Side-chain replacements in a minibinder designed against an AB hydrolase-1 domain-containing protein

The starting design was an 89-residue helical minibinder that rested its first two helices against an AB hydrolase-1 domain-containing protein from Pseudomonadota. All structures and effects described here were computed, and none was confirmed by experiment.

Target sequence: MYYASSDDLRLYARHYPAPDESYRSVICLAGLTRNSRDFHALATYLSTHPETPRNVYCLDYRGRGQSEFDPNWRNYMPNVELDDVLDFLTIQGLHQVGIVGTSRGGIVTMLMAAARPTVMGPVVLNDIGPVIETRGLARIMNYVRRMPTPKTWADAMQIMRDINERGFPGNTDAQWDQMARSVFEERKGRLVLSYDRKLAKAMSTTDLSRPFPPLWPEFIALSKMPTFVIRGEYSDILSADTLNEMVERHPNLRSMTIPEQGHAPTLAERDQIEAIASFFAVND

Starting design: DEDDEIIERIDRVLDFLFDNGEDEYENLDEILTRLRNKLLRVDSEEGKRALRAIAREIFGGSSPEEVVERMRRRRIDAERVLRFLRRVR

This is the structural model for those sequences.
């Protein structure tokens, strides 16, 4: 389904319908270079759940997936992406919506809590918190700038391995293939990026000589919502120390650490999916 | 097919602008991104013909370097093209 941004971009959201509207709707918000396809397994399970089937909407930000690219790359920033998400919620008439935010999507979620807490329900933060480790941010900025365009799907899988093998040493070929298909797409027999390369320009405005400014006020705004934080054991973005401080500062926070995975857990494995579904069901 | 070839050419020039820095070619980057979006969105034959005519005006040369040079020399009226692209439906 498509909706228009306030500045007339055509934006895409993937809808996974439930049988009715008995249970809270959920939105899924992707990482920086990622898109709605990352959430297919989770959204399929949540929308077809045997006891609590819920509508799920997986959004493509401007410059990603099936959404239009922004003529002005300076708009590739979390505040603008938040405004687009809020426009989507208004158009769909969604209230008290459950949110799953991976990485960048979790940043947008924390900003939403500070700006429009009344539209939010229970929140899942996937491998992101108010303190973003510089090492992980530098790694992301480097590969976003230098992402090659593969000629074959085998080459695309190898690119995913080269970037992610240290964080995901246990990935199967099927898992590498799935990751590649979220980042690249086939158009008329050619492989292309699923995101605007100019995202690298937006990222280049970040000063890596200093720690990324903490989002503690925005995270504390989530104190009004049940919150579930998922952390990859090998995460170079969300430290264990930051997660411990999040637990101390938030009155209603659960956490789950995924063994032998880095930034970010795919939310495609059975235990991850079931934990998220249970979290939403308990907080209906 | 013709629209797919135009989009591929757009992407090559956008890649060239990216590799060489945006500040040198700001208007061309915006024009090409807007043209790309419109080529993917517009379904009317009249609109598609108009978009293809603008593409031919921009891509008079065959290489990304030639397209950039035409813009630098102001052989393309950027304000007219941007105004037109906003109106194509």
């Amino acid at each position: 389904m498509y909706y228009a941004s306030s500045d007339d971009l055509r934006l895409y959201a993937r809808h996974y319908p439930a049988p009715d509207e008995s249970y809270r709707s959920v939105i899924c918000l992707a990482g920086l270079t990622r898109n709605s396809r990352d959430f297919h397994a989770l959204a399929t399970y949540l929308s077809t759940h045997p006891e609590t089937p819920r509508n799920v909407y997986c959004l493509d930000y401007r410059g990603r997936g099936q959404s239009e690219f922004d003529p002005n790359w300076r708009n590739y920033m979390p505040n603008v992406e938040l405004d687009d998400v809020l426009d989507f919620l208004t158009i769909q008439g969604l209230h008290q919506v459950g949110i799953v935010g991976t990485s960048r999507g979790g940043i947008v979620t924390m900003l939403m809590a500070a700006a429009r807490p009344t539209v939010m329900g229970p929140v899942v933060l996937n491998d992101i918190g108010p303190v973003i480790e510089t090492r992980g941010l530098a790694r992301i900025m480097n590969y976003v700038r230098r992402m090659p365009t593969p000629k074959t799907w085998a080459d695309a899988m190898q690119i995913m391995r080269d970037i992610n093998e240290r964080g995901f040493p246990g990935n199967t070929d099927a898992q590498w293939d799935q990751m590649a298909r979220s980042v690249f797409e086939e158009r008329k027999g050619r492989l292309v990026l699923s995101y605007d390369r100019k995202l690298a320009k937006a990222m280049s405005t970040t000063d890596l000589s200093r720690p990324f400014p903490p989002l503690w006020p925005e995270f504390i705004a989530l104190s009004k919502m049940p919150t579930f934080v998922i952390r990859g054991e090998y995460s170079d973005i969300l430290s264990a120390d930051t997660l411990n401080e999040m637990v101390e500062r938030h009155p209603n926070l659960r956490s789950m650490t995924i063994p032998e995975q880095g930034h970010a857990p795919t939310l495609a494995e059975r235990d991850q999916i079931e934990a998220i579904a249970s979290f939403f069901a308990v907080n209906d | 097919d013709e629209d797919d070839e135009i989009i591929e050419r757009i992407d090559r020039v956008l890649d060239f602008l990216f590799d060489n820095g945006e500040d040198e070619y700001e208007n061309l980057d915006e024009i090409l991104t807007r043209l790309r979006n419109k080529l993917l969105r517009v379904d009317s034959e009249e609109g598609k013909r108009a978009l293809r005519a603008i593409a031919r005006e921009i891509f008079g040369g065959s290489s990304p370097e030639e397209v950039v040079e035409r813009m630098r020399r102001r052989r393309i009226d950027a304000e007219r093209v941007l105004r037109f692209l906003r109106r194509v439906r």

Binder helix 1 ran along a basic stretch of the target, with Asp4, Glu8, Asp11 and Asp15 forming salt bridges to target Lys188, Arg190, Arg187 and Arg197, respectively. Helix 2 lay across the target loop from Glu68 to Pro71 and reached target Asp8 and Arg10. Each variant was built from, and compared with, the best design so far, termed the parent.

(1) Ile7Leu was predicted to enhance affinity. In helix 1, Ile7 had only grazed target Arg187, whereas leucine lightly touched both Arg187 and Arg190. Binder Asp11 gained a salt bridge to Arg190, and binder Arg12 no longer lay near that like charge. The benefit probably came from this better charge pairing, since the leucine itself made little contact. The variant became the parent.

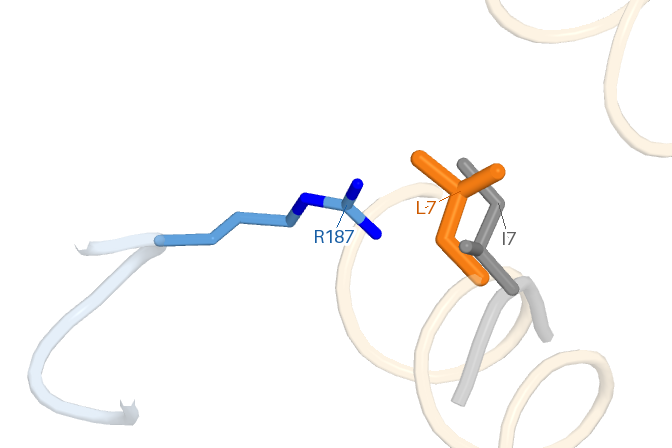
Ile7Leu beside target Arg187, with the old side chain in gray, the new one in orange and target residues in blue. The close-ups each come from a single predicted structure, whose polar contacts are dashed; the discussion ignores those that don't recur across predictions.

(2) For Asp4Glu/Glu22Val, the computed result was a gain in binding. Asp4 in helix 1 had packed and paired with target Lys188. The longer glutamate lay against Arg187 and Lys188 and moved its salt bridge to Arg190. In the following loop, valine packed against target Lys201, which Glu22 had only brushed, plausibly using the lysine's hydrocarbon stem. Neither replacement was tested alone, and both were carried forward in the new parent.

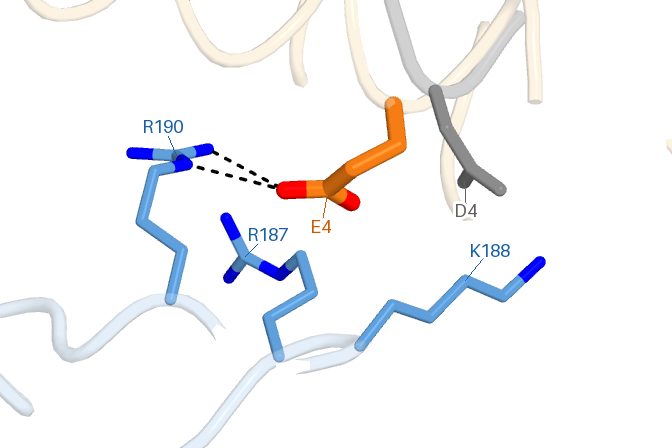
Asp4Glu with target Arg187, Lys188 and Arg190.

(3) Relative to the parent, Arg36Ala sharply lowered predicted affinity. Arg36 in helix 2 had rested on target Phe69, despite lying near the like charge of target Arg187. With alanine, no reliable binding arrangement emerged. Covering the aromatic ring may have mattered more than relieving the repulsion.

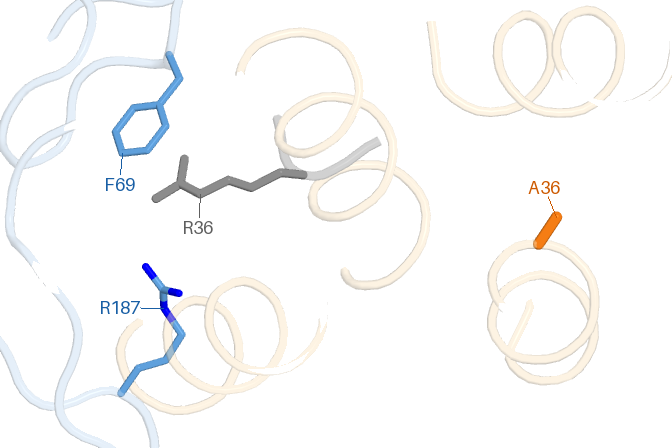
Arg36Ala overlaid on the parent's pose, with target Phe69 and Arg187.

(4) Ser63Thr/Glu79Arg appeared neutral for modelled binding. Neither loop position 63 nor position 79 in helix 5 held a steady contact with the target before or after, which probably explains why even a charge reversal made little difference. The parent was retained.

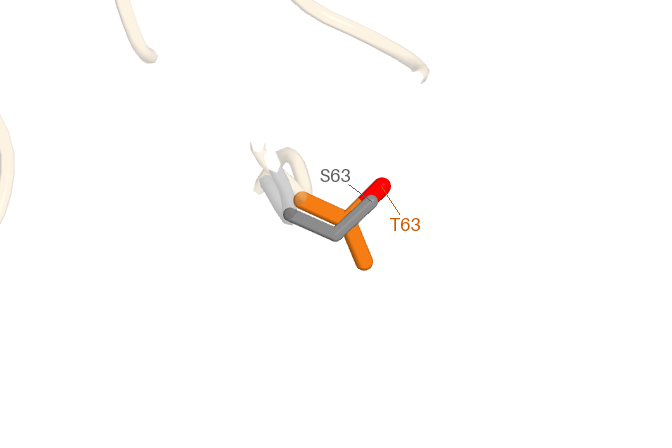
Ser63Thr, with no target residue close enough to draw.

(5) Phe18Glu was an affinity-reducing replacement in the predicted complex. The ring of Phe18 in helix 1 had lain against target Arg197 and Ala200. Glutamate only skimmed these residues and Lys201, and binder Val22 lost its packing on Lys201. Although flanked by positive charges, this spot seemed to suit a broad nonpolar side chain better than an acid.

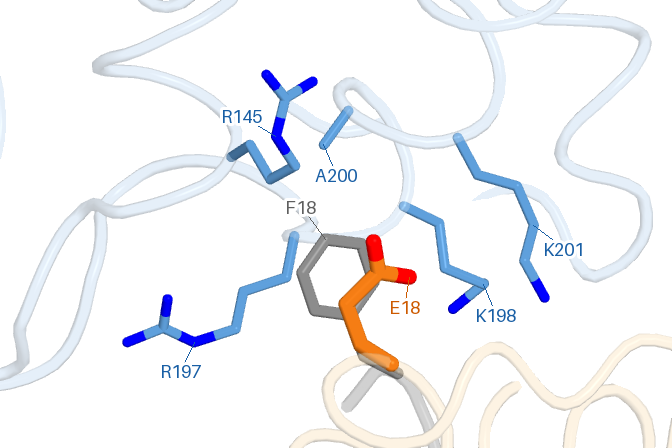
Phe18Glu with target Arg145, Arg197, Lys198, Ala200 and Lys201.

(6) For Arg75Ile/Phe84Arg, the computed result was essentially no change. The replacements removed a charge from a loop and added one to helix 5, but neither the old nor the new side chains engaged the target steadily. They were not kept.

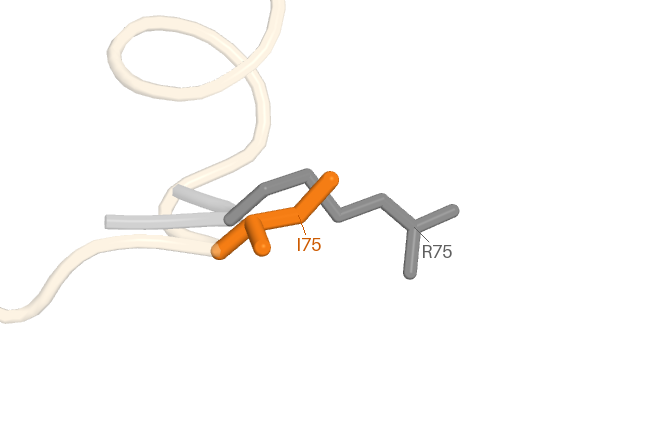
Arg75Ile, with no target residue within drawing range.

(7) With Asp1Phe/Glu8Ile, predicted affinity fell far below that of the parent. Phenylalanine at the binder's N-terminus gave up the salt bridge from Asp1 to target Lys188. Ile8 in helix 1 packed against target Arg187 as well as Arg190, the residue Glu8 had touched. However, binder Glu4 lost its bridge to Arg190, and binder Arg12 again approached that arginine. A bridge gained between binder Arg41 and target Asp8 evidently did not compensate. Removing acids from a basic surface was a likely cause, although the share of each replacement was unresolved.

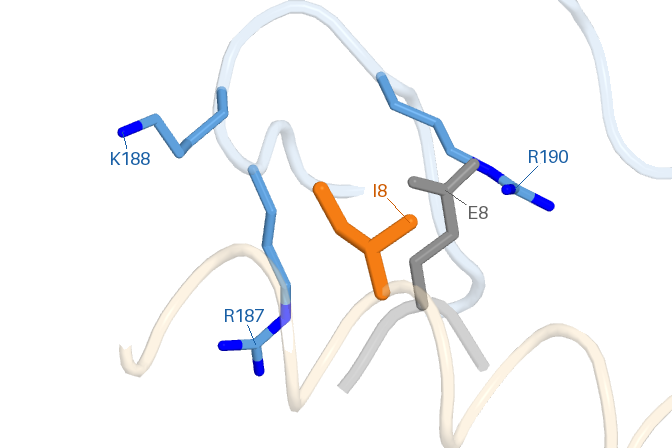
Glu8Ile with target Arg187, Lys188 and Arg190.

(8) Met71Phe was judged to have little effect on predicted binding. Neither methionine nor the bulkier aromatic ring at this helix 4 position made lasting contact with the target, and the parent stood.

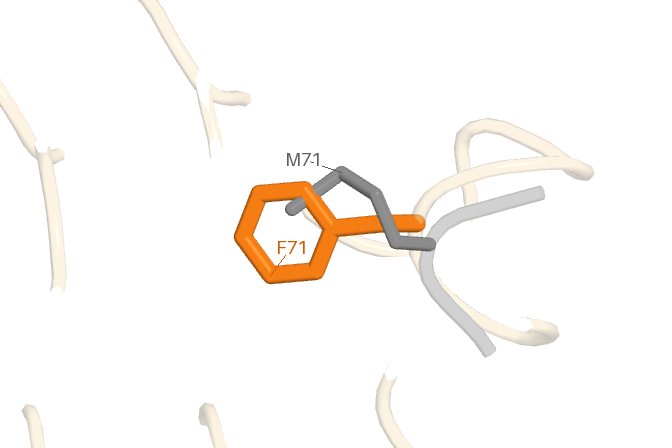
Met71Phe, with no target residue near enough to show.

(9) Leu7Trp/Asp23Trp was predicted to reduce affinity severely. In the parent, Leu7 lay against target Arg187, and Asp23, in the loop after helix 1, formed salt bridges to target Arg74 and Lys201. The variant could not be placed on the target with confidence. Crowding at position 7, lost charge pairing at position 23, or both could have been responsible.

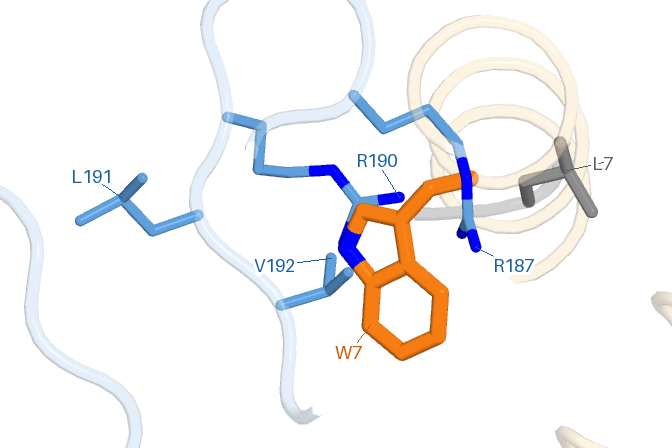
Leu7Trp overlaid on the parent's pose, with target Arg187, Arg190, Leu191 and Val192.

(10) For Ser63Thr/Arg75Ile, the computed result was neutral. Both loop replacements had appeared earlier with other partners, and again neither position held a contact with the target. The parent was unchanged.

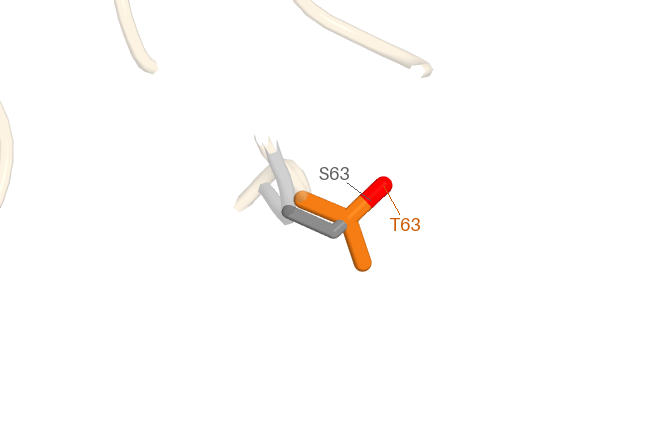
Ser63Thr, with no target residue in range of the close-up.

(11) Relative to the parent, Glu8Met greatly lowered predicted affinity. Methionine packed against target Arg190 as glutamate had, but binder Glu4 lost its salt bridge to that residue. This single replacement suggested that packing was insufficient at position 8. Although Glu8 had no salt bridge of its own in the parent, its charge may have helped hold Arg190 among the acids of helix 1.

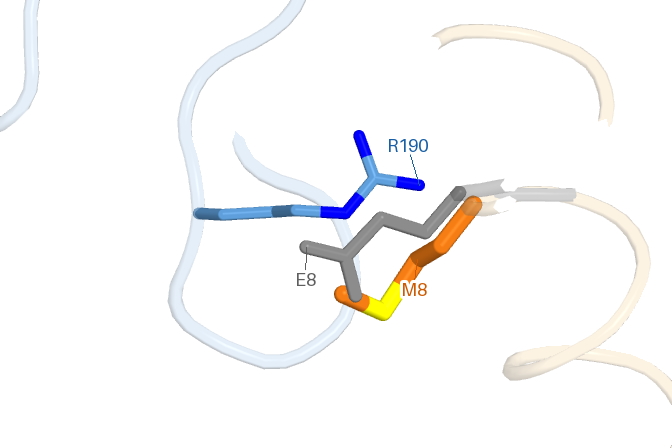
Glu8Met with target Arg190.

(12) Arg34Gly/Arg36Lys amounted to a large loss in modelled binding. In helix 2, Arg34 had packed against target Pro71, which glycine scarcely reached. Lys36 kept the unfavorable proximity to target Arg187 but lost arginine's contact with Phe69. Binder Leu82 came to rest on Pro71 without rescuing the variant. Lysine lacks the flat guanidinium group that suits aromatic rings, and glycine tends to destabilize helices, so either could have contributed.

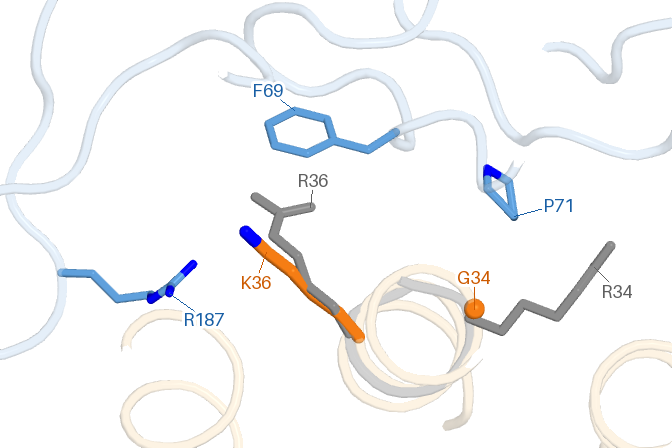
Arg34Gly/Arg36Lys with target Phe69, Pro71 and Arg187.

(13) Leu14Glu/Asn37Met was strongly affinity-reducing in the prediction. Leu14 in helix 1 had made only glancing contact with target Lys198. Asn37 in helix 2 had packed against target Glu68 and hydrogen-bonded to the backbone of Phe69, a bond that methionine's side chain could not donate. No dependable complex was obtained. Losing that bond was a plausible cause, but the new charge at position 14 could also have disturbed the binder's own packing.

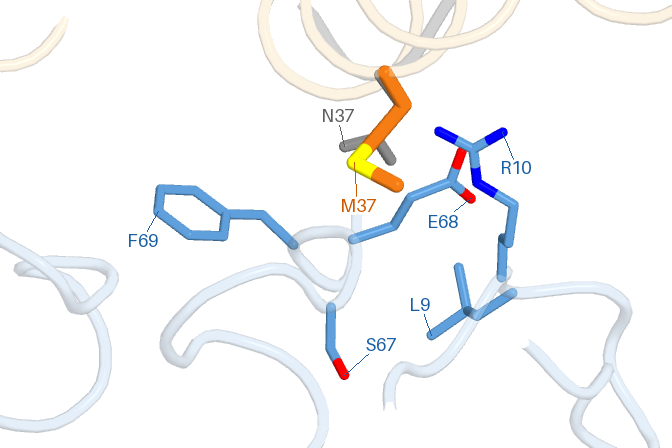
Asn37Met overlaid on the parent's pose, with target Leu9, Arg10, Ser67, Glu68 and Phe69.

(14) For Arg36Leu, the computed result was a large loss. Leucine offered more nonpolar surface than alanine and no charge to repel target Arg187, yet it too left the binder without a well-defined placement. Contact with target Phe69 therefore seemed to depend on arginine's reach or planar tip rather than on hydrophobicity alone.

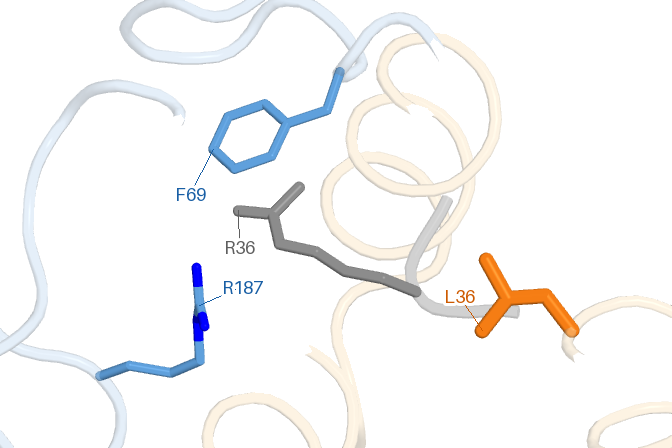
Arg36Leu overlaid on the parent's pose, with target Phe69 and Arg187.

(15) Glu26Pro left predicted affinity about level with that of the parent. Glu26 had formed a salt bridge to target Arg74, whereas proline made no steady contact. The bridge thus appeared dispensable, perhaps because binder Asp23 also paired with Arg74. Proline is also often tolerated near the start of a helix, as here in helix 2. The replacement was not adopted.

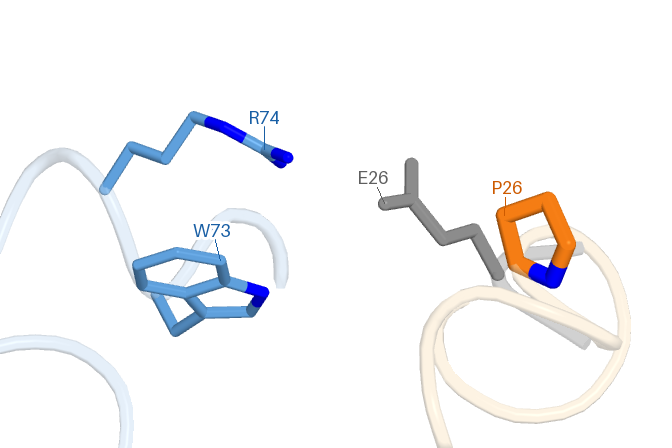
Glu26Pro with target Trp73 and Arg74.

(16) Glu8Tyr registered as a loss for predicted binding, though a smaller one than Glu8Met. Tyrosine kept the packing against target Arg190 and extended it to Val192. Binder Glu4 and Asp11 both lost their salt bridges to Arg190, while binder Glu5 gained one. The added contacts may have softened the loss, but every uncharged side chain tried at position 8 coincided with disrupted pairing around Arg190.

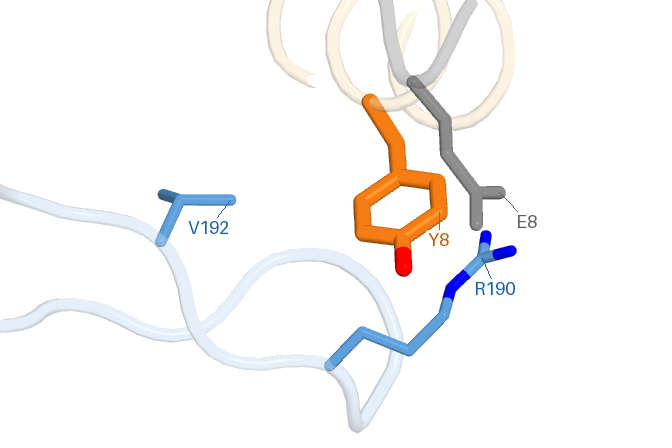
Glu8Tyr with target Arg190 and Val192.

(17) Asn37Arg was predicted to reduce affinity sharply. Although arginine might in principle have paired with target Glu68, the variant adopted no convincing binding mode. Together with the methionine-containing variant, this suggested that a long side chain could not reproduce asparagine's close fit against Glu68 and its hydrogen bond to the Phe69 backbone.

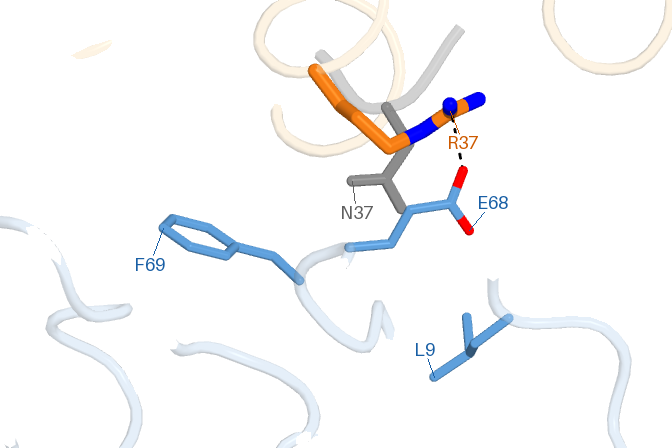
Asn37Arg overlaid on the parent's pose, with target Leu9, Glu68 and Phe69.

The best design overall was variant 2, which carried Asp4Glu/Ile7Leu/Glu22Val. Its interface was modelled with confidence, and it was predicted to bind far better than the starting design.

Final design: DEDEEILERIDRVLDFLFDNGVDEYENLDEILTRLRNKLLRVDSEEGKRALRAIAREIFGGSSPEEVVERMRRRRIDAERVLRFLRRVR

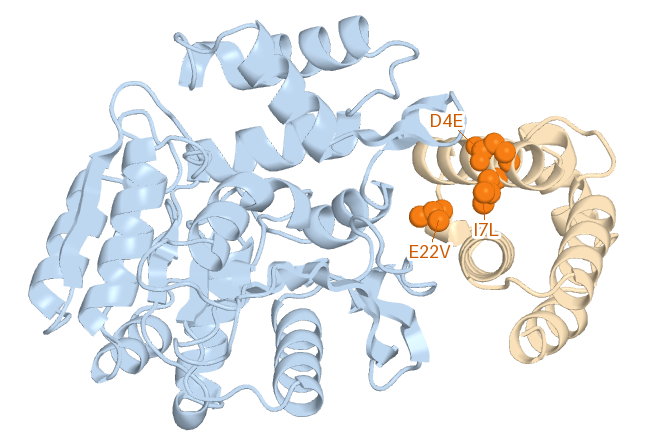
The final complex, with the target in pale blue, the binder in pale orange and the side chains that differ from the start as orange spheres.

The predictions favored an acidic helix 1 facing target Arg187, Lys188 and Arg190, with binder Glu4, Glu8 and Asp11 gathered around Arg190 and leucine at position 7. Further along, they favored nonpolar packing, with Phe18 against target Arg197 and Ala200 and, less certainly, Val22 against Lys201. On helix 2, they favored Arg36 on target Phe69 and the short, polar Asn37 at that residue's backbone. Binder Asp1, Leu14, Asp23 and Arg34 were changed only in unfavorable pairs, so their individual importance remained uncertain. Asp15, Asp29, Thr33 and Arg41 contacted the target but were never varied.

The predictions argued against uncharged side chains at binder position 8, an acid at 18, alanine or leucine at 36, and long side chains at 37. They showed little preference among the residues tried at position 26, or at positions 63, 71, 75, 79 and 84 outside the interface.